# Fitting a nanobody to a YcxB-like domain

A protein surface that mixes oily and charged side chains poses an awkward problem: a binder must shield the nonpolar parts from water without leaving polar groups buried and unpaired. The site on this YcxB-like protein domain-containing protein from Bacillaceae was such a surface, built mostly from β-strands.

Target sequence: MLCSHSYLKVDRRIEDNEQVYEENEQFIRMYHDRITTASDIFYLKDVLDITFKNMSGKKGFLYLHTTRGVYPYLTHEKPDRILQVYKEIKK

Starting nanobody: QLQLVESGGGLVQAGGSLRLSCTASGSTEVMGWFRQGPGKEREFVASIFWDGSKQYYVDSVKGRFTISRDNAKNTLYLQMNSLKSEDTAVYYCAARPEGSVNRYFHWGKGTRVTVSS

Predicted complex (target, then binder):
């Protein structure tokens, strides 16, 4: 594992005809050949870019731009390490 | 709810051009095009940042297709030039609403492109 960054995974359920939101801390983990999350494995050959959009304070969205689509991850800290490591690997 | 409407598909001879459009019912973060050819899985074609500053293409369309967007109209475009028979597919617009935490894309119904030899 080269680096990791925490994100808030938001899950939606319907219980007794009401929406229930669950929030759990999860991690984006970067390896030499892949990026893993709670729900997905992305091989680096299929990752086109990683970007961050600041929303408020240090909060924002990390986006994985992939050949399967673009995946958002809600973060509480700017993911500088992941962004830098990705640029170095993709040289 | 975000809705996406594609248009501009049709029948065209190889070497010809088409311009696809996709209008979103609201603001989006990232938009893109995917396609599904006969008997094939849906594949990535192109995507573009919310401000238009970066574009990404699958290798097979680089130099021939150009993605762009007009944020004032919530509209995504795909200019397809030098079309080949292998470009025959249903083309789908895909997007996320601005600020969404949902992992699922919103998809349009698709527009059919047929390239004849």
């Amino acid at each position: 594992m080269l680096c990791s960054h925490s994100y808030l995974k938001v899950d939606r359920r319907i219980e007794d005809n009401e929406q229930v939101y669950e929030e759990n801390e999860q991690f984006i983990r970067m390896y030499h050949d892949r990026i893993t999350t709670a729900s997905d494995i992305f091989y680096l050959k299929d990752v086109l870019d990683i970007t961050f959009k600041n929303m408020s304070g240090k909060k924002g969205f990390l986006y994985l731009h992939t050949t399967r689509g673009v995946y958002p991850y809600l973060t509480h800290e700017k993911p500088d390490r992941i962004l830098q490591v990705y640029k170095e690997i993709k040289k | 709810q975000l809705q996406l409407v594609e248009s501009g598909g049709g029948l065209v001879q190889a070497g010809g051009s088409l311009r696809l459009s996709c209008t979103a019912s609201g603001s989006t973060e990232v938009m893109g095009w995917f396609r599904q050819g006969p008997g094939k899985e849906r594949e990535f074609v192109a995507s573009i940042f919310w401000d238009g500053s970066k574009q990404y293409y699958v290798d097979s369309v680089k130099g021939r297709f150009t993605i762009s967007r007009d944020n004032a109209k919530n509209t995504l475009y795909l200019q397809m030039n030098s079309l080949k028979s292998e470009d025959t597919a249903v083309y789908y617009c895909a997007a996320r609403p601005e600020g969404s935490v949902n992992r699922y894309f919103h998809w349009g119904k698709g527009t059919r492109v047929t390239v004849s030899s």

All structures and binding effects here were predicted by a model, and experiments might show otherwise. Residues are numbered sequentially along each chain, without an antibody numbering scheme. Each mutant was made from the running best, initially the starting nanobody, and compared with it.

## Mutant 1: R96I and Y104F

Together, R96I and Y104F in the nanobody's third binding loop, CDR3, were predicted to be neutral. R96 had hydrogen-bonded to the backbone of target V70 and rested against target P72, while Y104 had no stable contact. Isoleucine cannot donate that bond, but the mutant's placement was too uncertain to interpret. The starting design remained the running best.

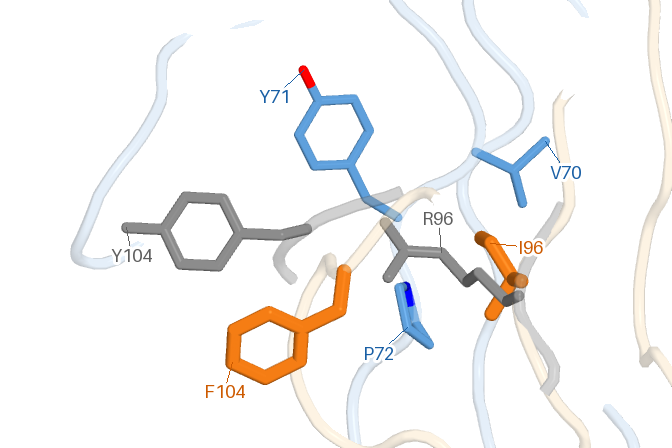
R96I and Y104F near target V70, Y71 and P72, with old side chains in gray, new ones in orange and target residues in blue. In every panel, a dashed line is a polar contact in that particular model; the discussion ignores those that don't recur across predictions.

## Mutant 2: E29P

E29P, in CDR1, gave a poorer predicted binder and was dropped. The glutamate had formed a salt bridge with target K53 and a hydrogen bond to target Y63. Proline offers neither and also restricts the backbone. Either effect could have mattered, but the model found no reliable binding position to examine.

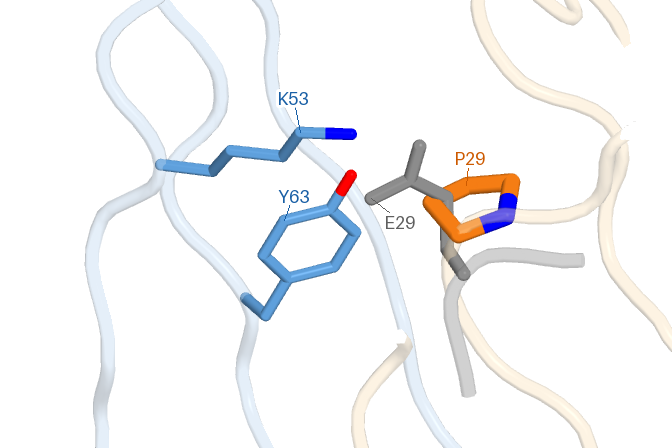
E29P beside target K53 and Y63.

## Mutant 3: R96F

With R96F, the nanobody was about as likely to bind as before, by the model. The ring lay against target Y63 and P72, giving up arginine's bond to the target V70 backbone. Binder E29 also lost its bond to target Y63, and binder W50 its contact with target K53. New packing may have offset these losses. The running best was unchanged.

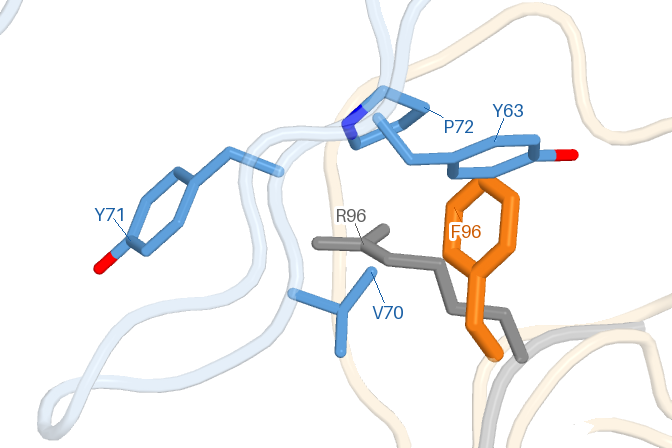
R96F with target Y63, V70, Y71 and P72.

## Mutant 4: E29W and G99L

The combination of E29W and G99L was predicted to be harmful and was set aside. Tryptophan removed the charge that had paired with target K53, while leucine added bulk to a CDR3 glycine that had only grazed target F61. The complex could not be modelled with confidence, and neither mutation could be singled out.

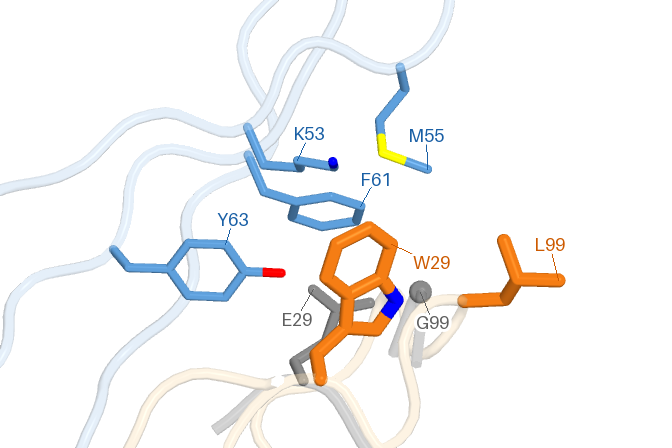
E29W and G99L with target K53, M55, F61 and Y63.

## Mutant 5: N102R and R103P

N102R and R103P, neighbours in CDR3, produced a far better predicted binder. N102 had only brushed target P72, whereas R102 lay against target Y21 and formed a salt bridge with target E23. R103 had contacted target S39 and paired with target D40; P103 instead nestled against target V10 and P72, nonpolar partners suited to its ring.

The nanobody also shifted. Binder V30 reached target Y63, and binder F44 exchanged target L48 for R68 and G69, while binder E29 lost its salt bridge and binder F34 left target R68. Proline may have helped shape the loop for this fit, but the mutations were not tested separately. Both entered the running best.

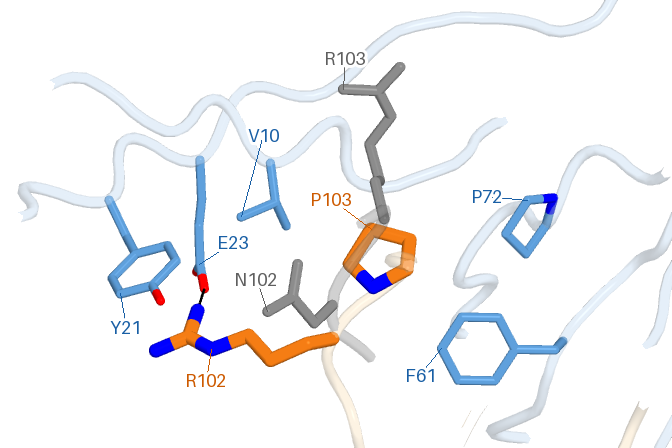
N102R and R103P with target V10, Y21, E23, F61 and P72, the old binder superimposed on the new pose.

## Mutant 6: R96I and Y104F

On this new background, R96I and Y104F were predicted to be strongly deleterious and were not kept. In the running best, R96 now lay against target F61 and P72 and hydrogen-bonded to target Y63. Binder Y104 touched target V10, R12 and Y21 and bonded to the V10 backbone.

After mutation, I96 had only nonpolar contacts with target V70 and P72, and F104, lacking the hydroxyl, had no lasting contact. The same pair had been neutral in mutant 1, so its cost probably reflected the new roles these residues had acquired.

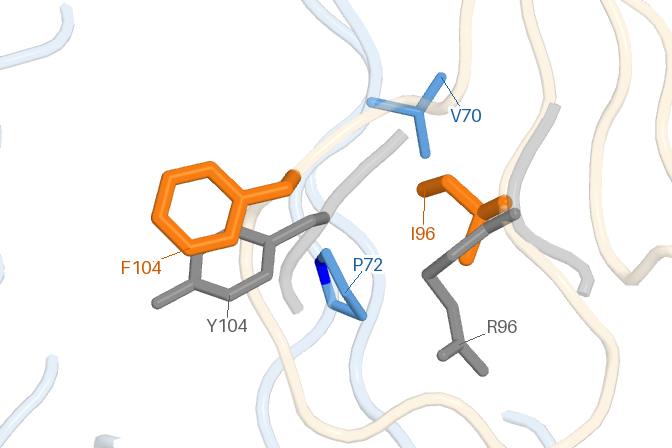
R96I and Y104F with target V70 and P72, the old binder superimposed on the new pose.

## Mutant 7: R96I and V101T

Pairing R96I with V101T in CDR3 made binding much less likely, by the model. I96 again lacked the bond to target Y63. T101 settled against target F61, where valine had skimmed target M55, F61 and L74. The nanobody moved, recovering some starting contacts but breaking the bond from binder Y104 to target V10, which may have undone much of the earlier gain. Neither mutation was retained.

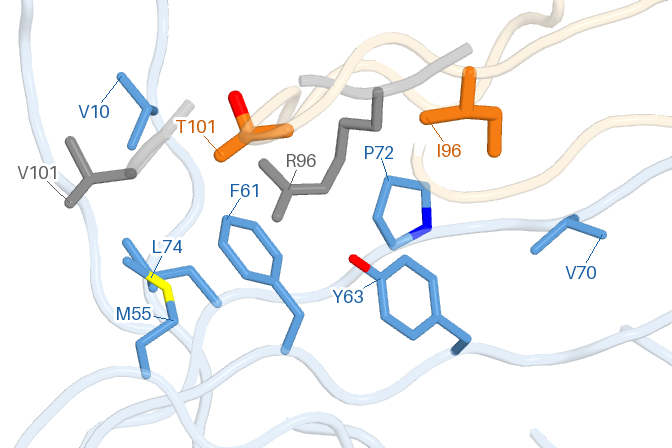
R96I and V101T among target V10, M55, F61, Y63, V70, P72 and L74.

## Mutant 8: E29D and R96I

The mutant carrying E29D and R96I was a far poorer predicted binder and was discarded. D29 kept the bond to target Y63, and both it and binder E98 gained salt bridges with target K53. However, I96 touched target Y63 without bonding to it, binder P103 left target V10, and binder Y104 lost its backbone bond and its contact with target R12. The loosened CDR3 apparently outweighed the added charge pairing.

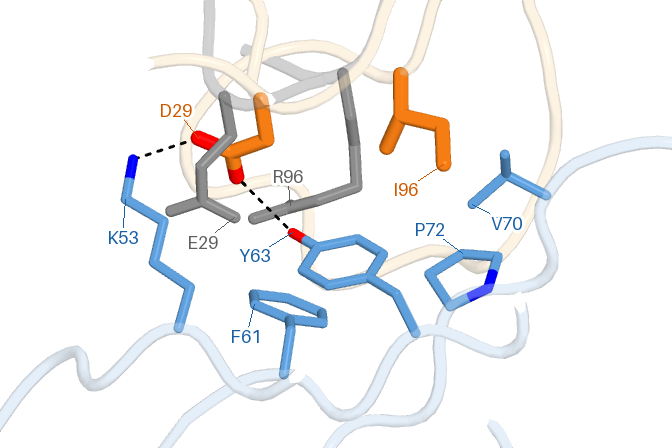
E29D and R96I with target K53, F61, Y63, V70 and P72.

## Mutant 9: E29D and Q55T

E29D with Q55T was predicted to be beneficial, and this mutant became the running best. E29 had been touching target K53 without a salt bridge; the shorter aspartate formed one and preserved the hydrogen bond to target Y63. Binder position 55, at the end of CDR2, made no persistent target contact before or after. The contacts pointed toward D29, although a contribution from T55 could not be excluded.

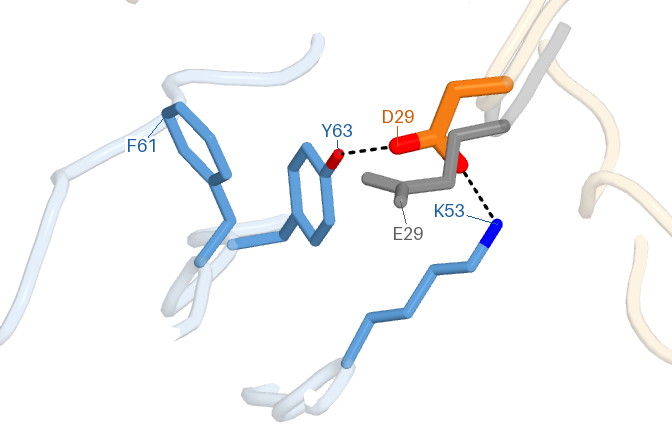
E29D beside target K53, F61 and Y63.

## Mutant 10: F49M

F49M, in CDR2, made the nanobody more likely to bind, by the model, and was carried forward. Phenylalanine had rested on target T51 and H65, whereas methionine touched only T51. Binder D29 also lost its packing against target K53, though their salt bridge survived. A flexible side chain may have fitted more comfortably than a rigid ring, but the contacts did not explain the gain.

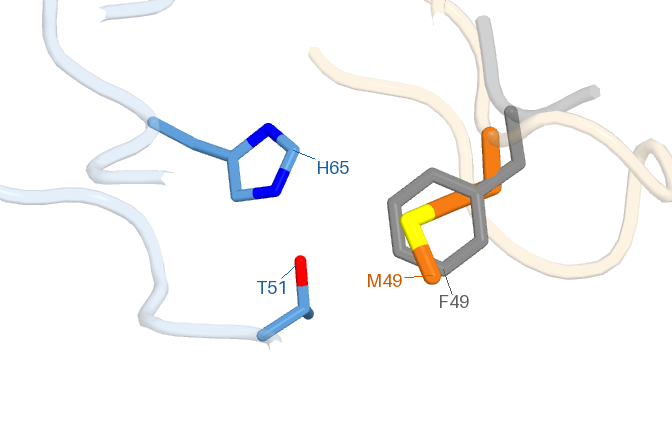
F49M next to target T51 and H65.

## Mutant 11: R96I and E98L

Introducing R96I and E98L into CDR3 was predicted to be very harmful, so the running best stood. I96 kept target P72 but lost F61 and the bond to Y63, and binder W50 also lost contact with that tyrosine. Binder residue 98 only grazed target K53 in either form, though leucine removed a potentially useful negative charge near it.

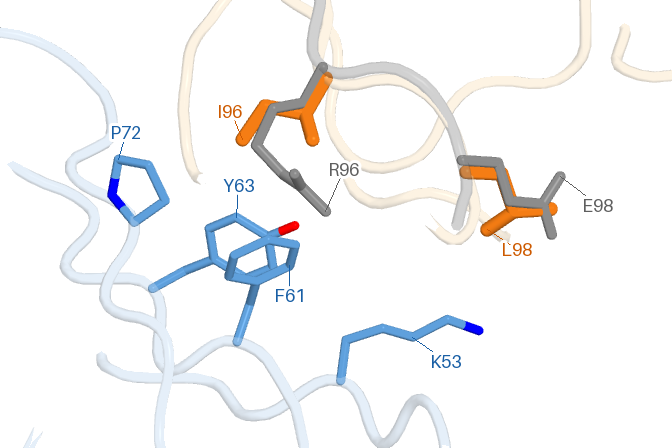
R96I and E98L with target K53, F61, Y63 and P72.

## Mutant 12: R96I

R96I alone yielded a poorer predicted binder and was not adopted. Isoleucine lay against target Y63 and P72, but the hydrogen bond to Y63 and the contact with target F61 were gone. Arginine probably suited this spot because its long chain could pack while its tip donated a bond. The larger drop in mutant 11, on the same background, suggested that E98L had added a cost there.

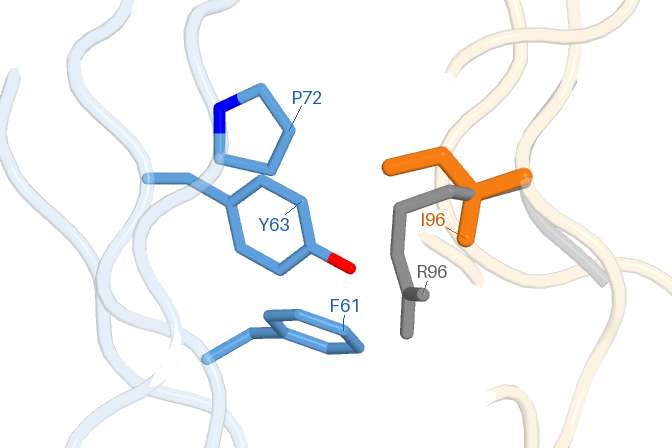
R96I with target F61, Y63 and P72.

## Mutant 13: D29I

By the model, D29I left the nanobody far less likely to bind. Isoleucine still touched target K53 and Y63 but could form neither the salt bridge nor the hydrogen bond. Binder V30 also lost target Y63, and binder F44 returned from target R68 and G69 to L48. Nonpolar contact seemed a poor substitute for the carboxylate, and D29 stayed.

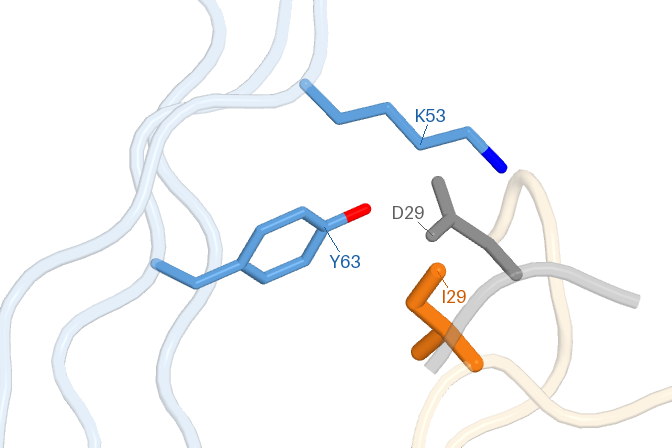
D29I beside target K53 and Y63.

## Mutant 14: R96I and P97A

The adjacent mutations R96I and P97A were predicted to be deleterious and were left behind. I96 retained only target P72, while binder position 97 had no consistent target contact as either residue. Replacing proline can free a backbone, but any such freedom did not appear to compensate for losing arginine.

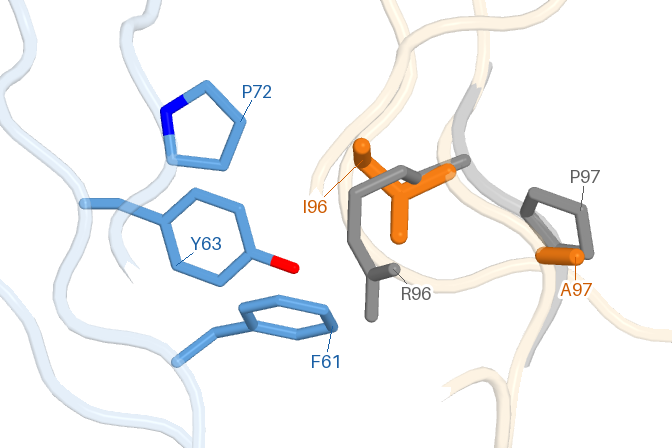
R96I and P97A near target F61, Y63 and P72.

## Mutant 15: S53G and R96I

A poorer predicted binder resulted from combining S53G, in CDR2, with R96I. Neither serine nor glycine engaged the target steadily, and I96 again held only target P72. Binder M49 moved from target T51 to Y63 and H65, while binder W50 lost target K53. The outcome resembled that of R96I alone, giving no clear sign of a glycine effect. The running best was retained.

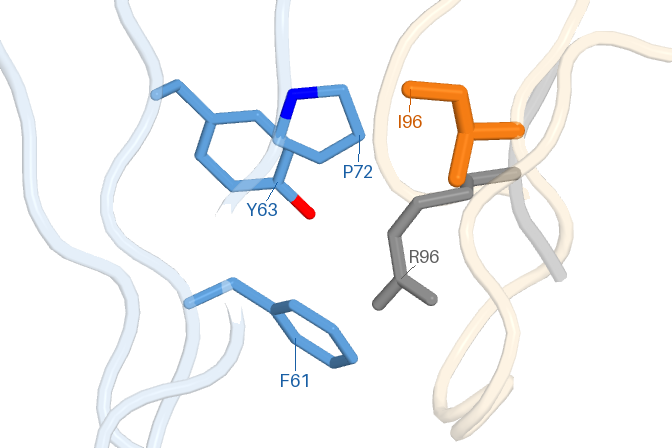
R96I alongside target F61, Y63 and P72.

## Mutant 16: S47R

S47R, at the start of CDR2, was predicted to be severely harmful and was rejected. The small serine had lightly touched target H65 and V70. A long, charged arginine may have had too little room there, but no dependable bound arrangement emerged to confirm this.

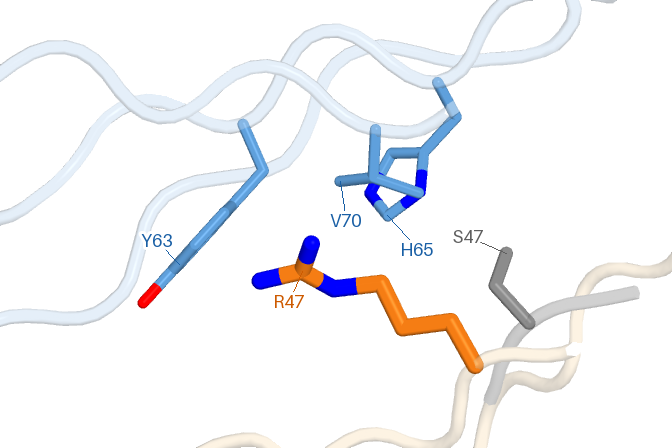
S47R near target Y63, H65 and V70.

## The final design

Mutant 10 was the overall best, carrying E29D, F49M, Q55T, N102R and R103P. It was a far better predicted binder than the start, with a confidently modelled interface.

Final sequence: QLQLVESGGGLVQAGGSLRLSCTASGSTDVMGWFRQGPGKEREFVASIMWDGSKTYYVDSVKGRFTISRDNAKNTLYLQMNSLKSEDTAVYYCAARPEGSVRPYFHWGKGTRVTVSS

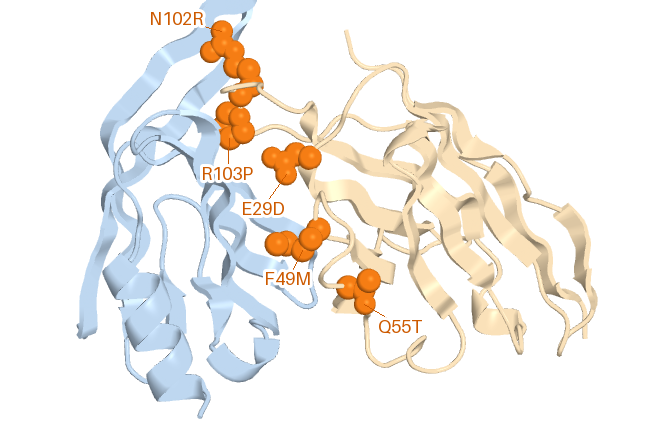
The whole final complex, with the target in pale blue, the binder in pale orange and side chains that differ from the start as orange spheres.

## What this target wants from a binder

The predictions favored well-placed polar groups surrounded by packing. Target Y63 drew hydrogen bonds from an acid at binder position 29, here an aspartate that also paired with target K53, and from an arginine at binder position 96. Farther along CDR3, the favored R102, P103 and Y104 covered target V10, R12, Y21 and P72, with Y104 bonding to the V10 backbone. The salt bridge to target E23 was absent from the final model.

Methionine was preferred to phenylalanine at binder position 49. Binder K54 and Y56 made polar contacts with target D49, and binder V30, F34, F44, W50 and F105 supplied packing, though none of these was varied.

The predictions argued against nonpolar replacements at binder position 29, arginine at 47, and isoleucine at 96 once CDR3 had taken up its new fit. At this site, they favored keeping the polar partners of target K53 and Y63 over trading them for hydrophobic contact.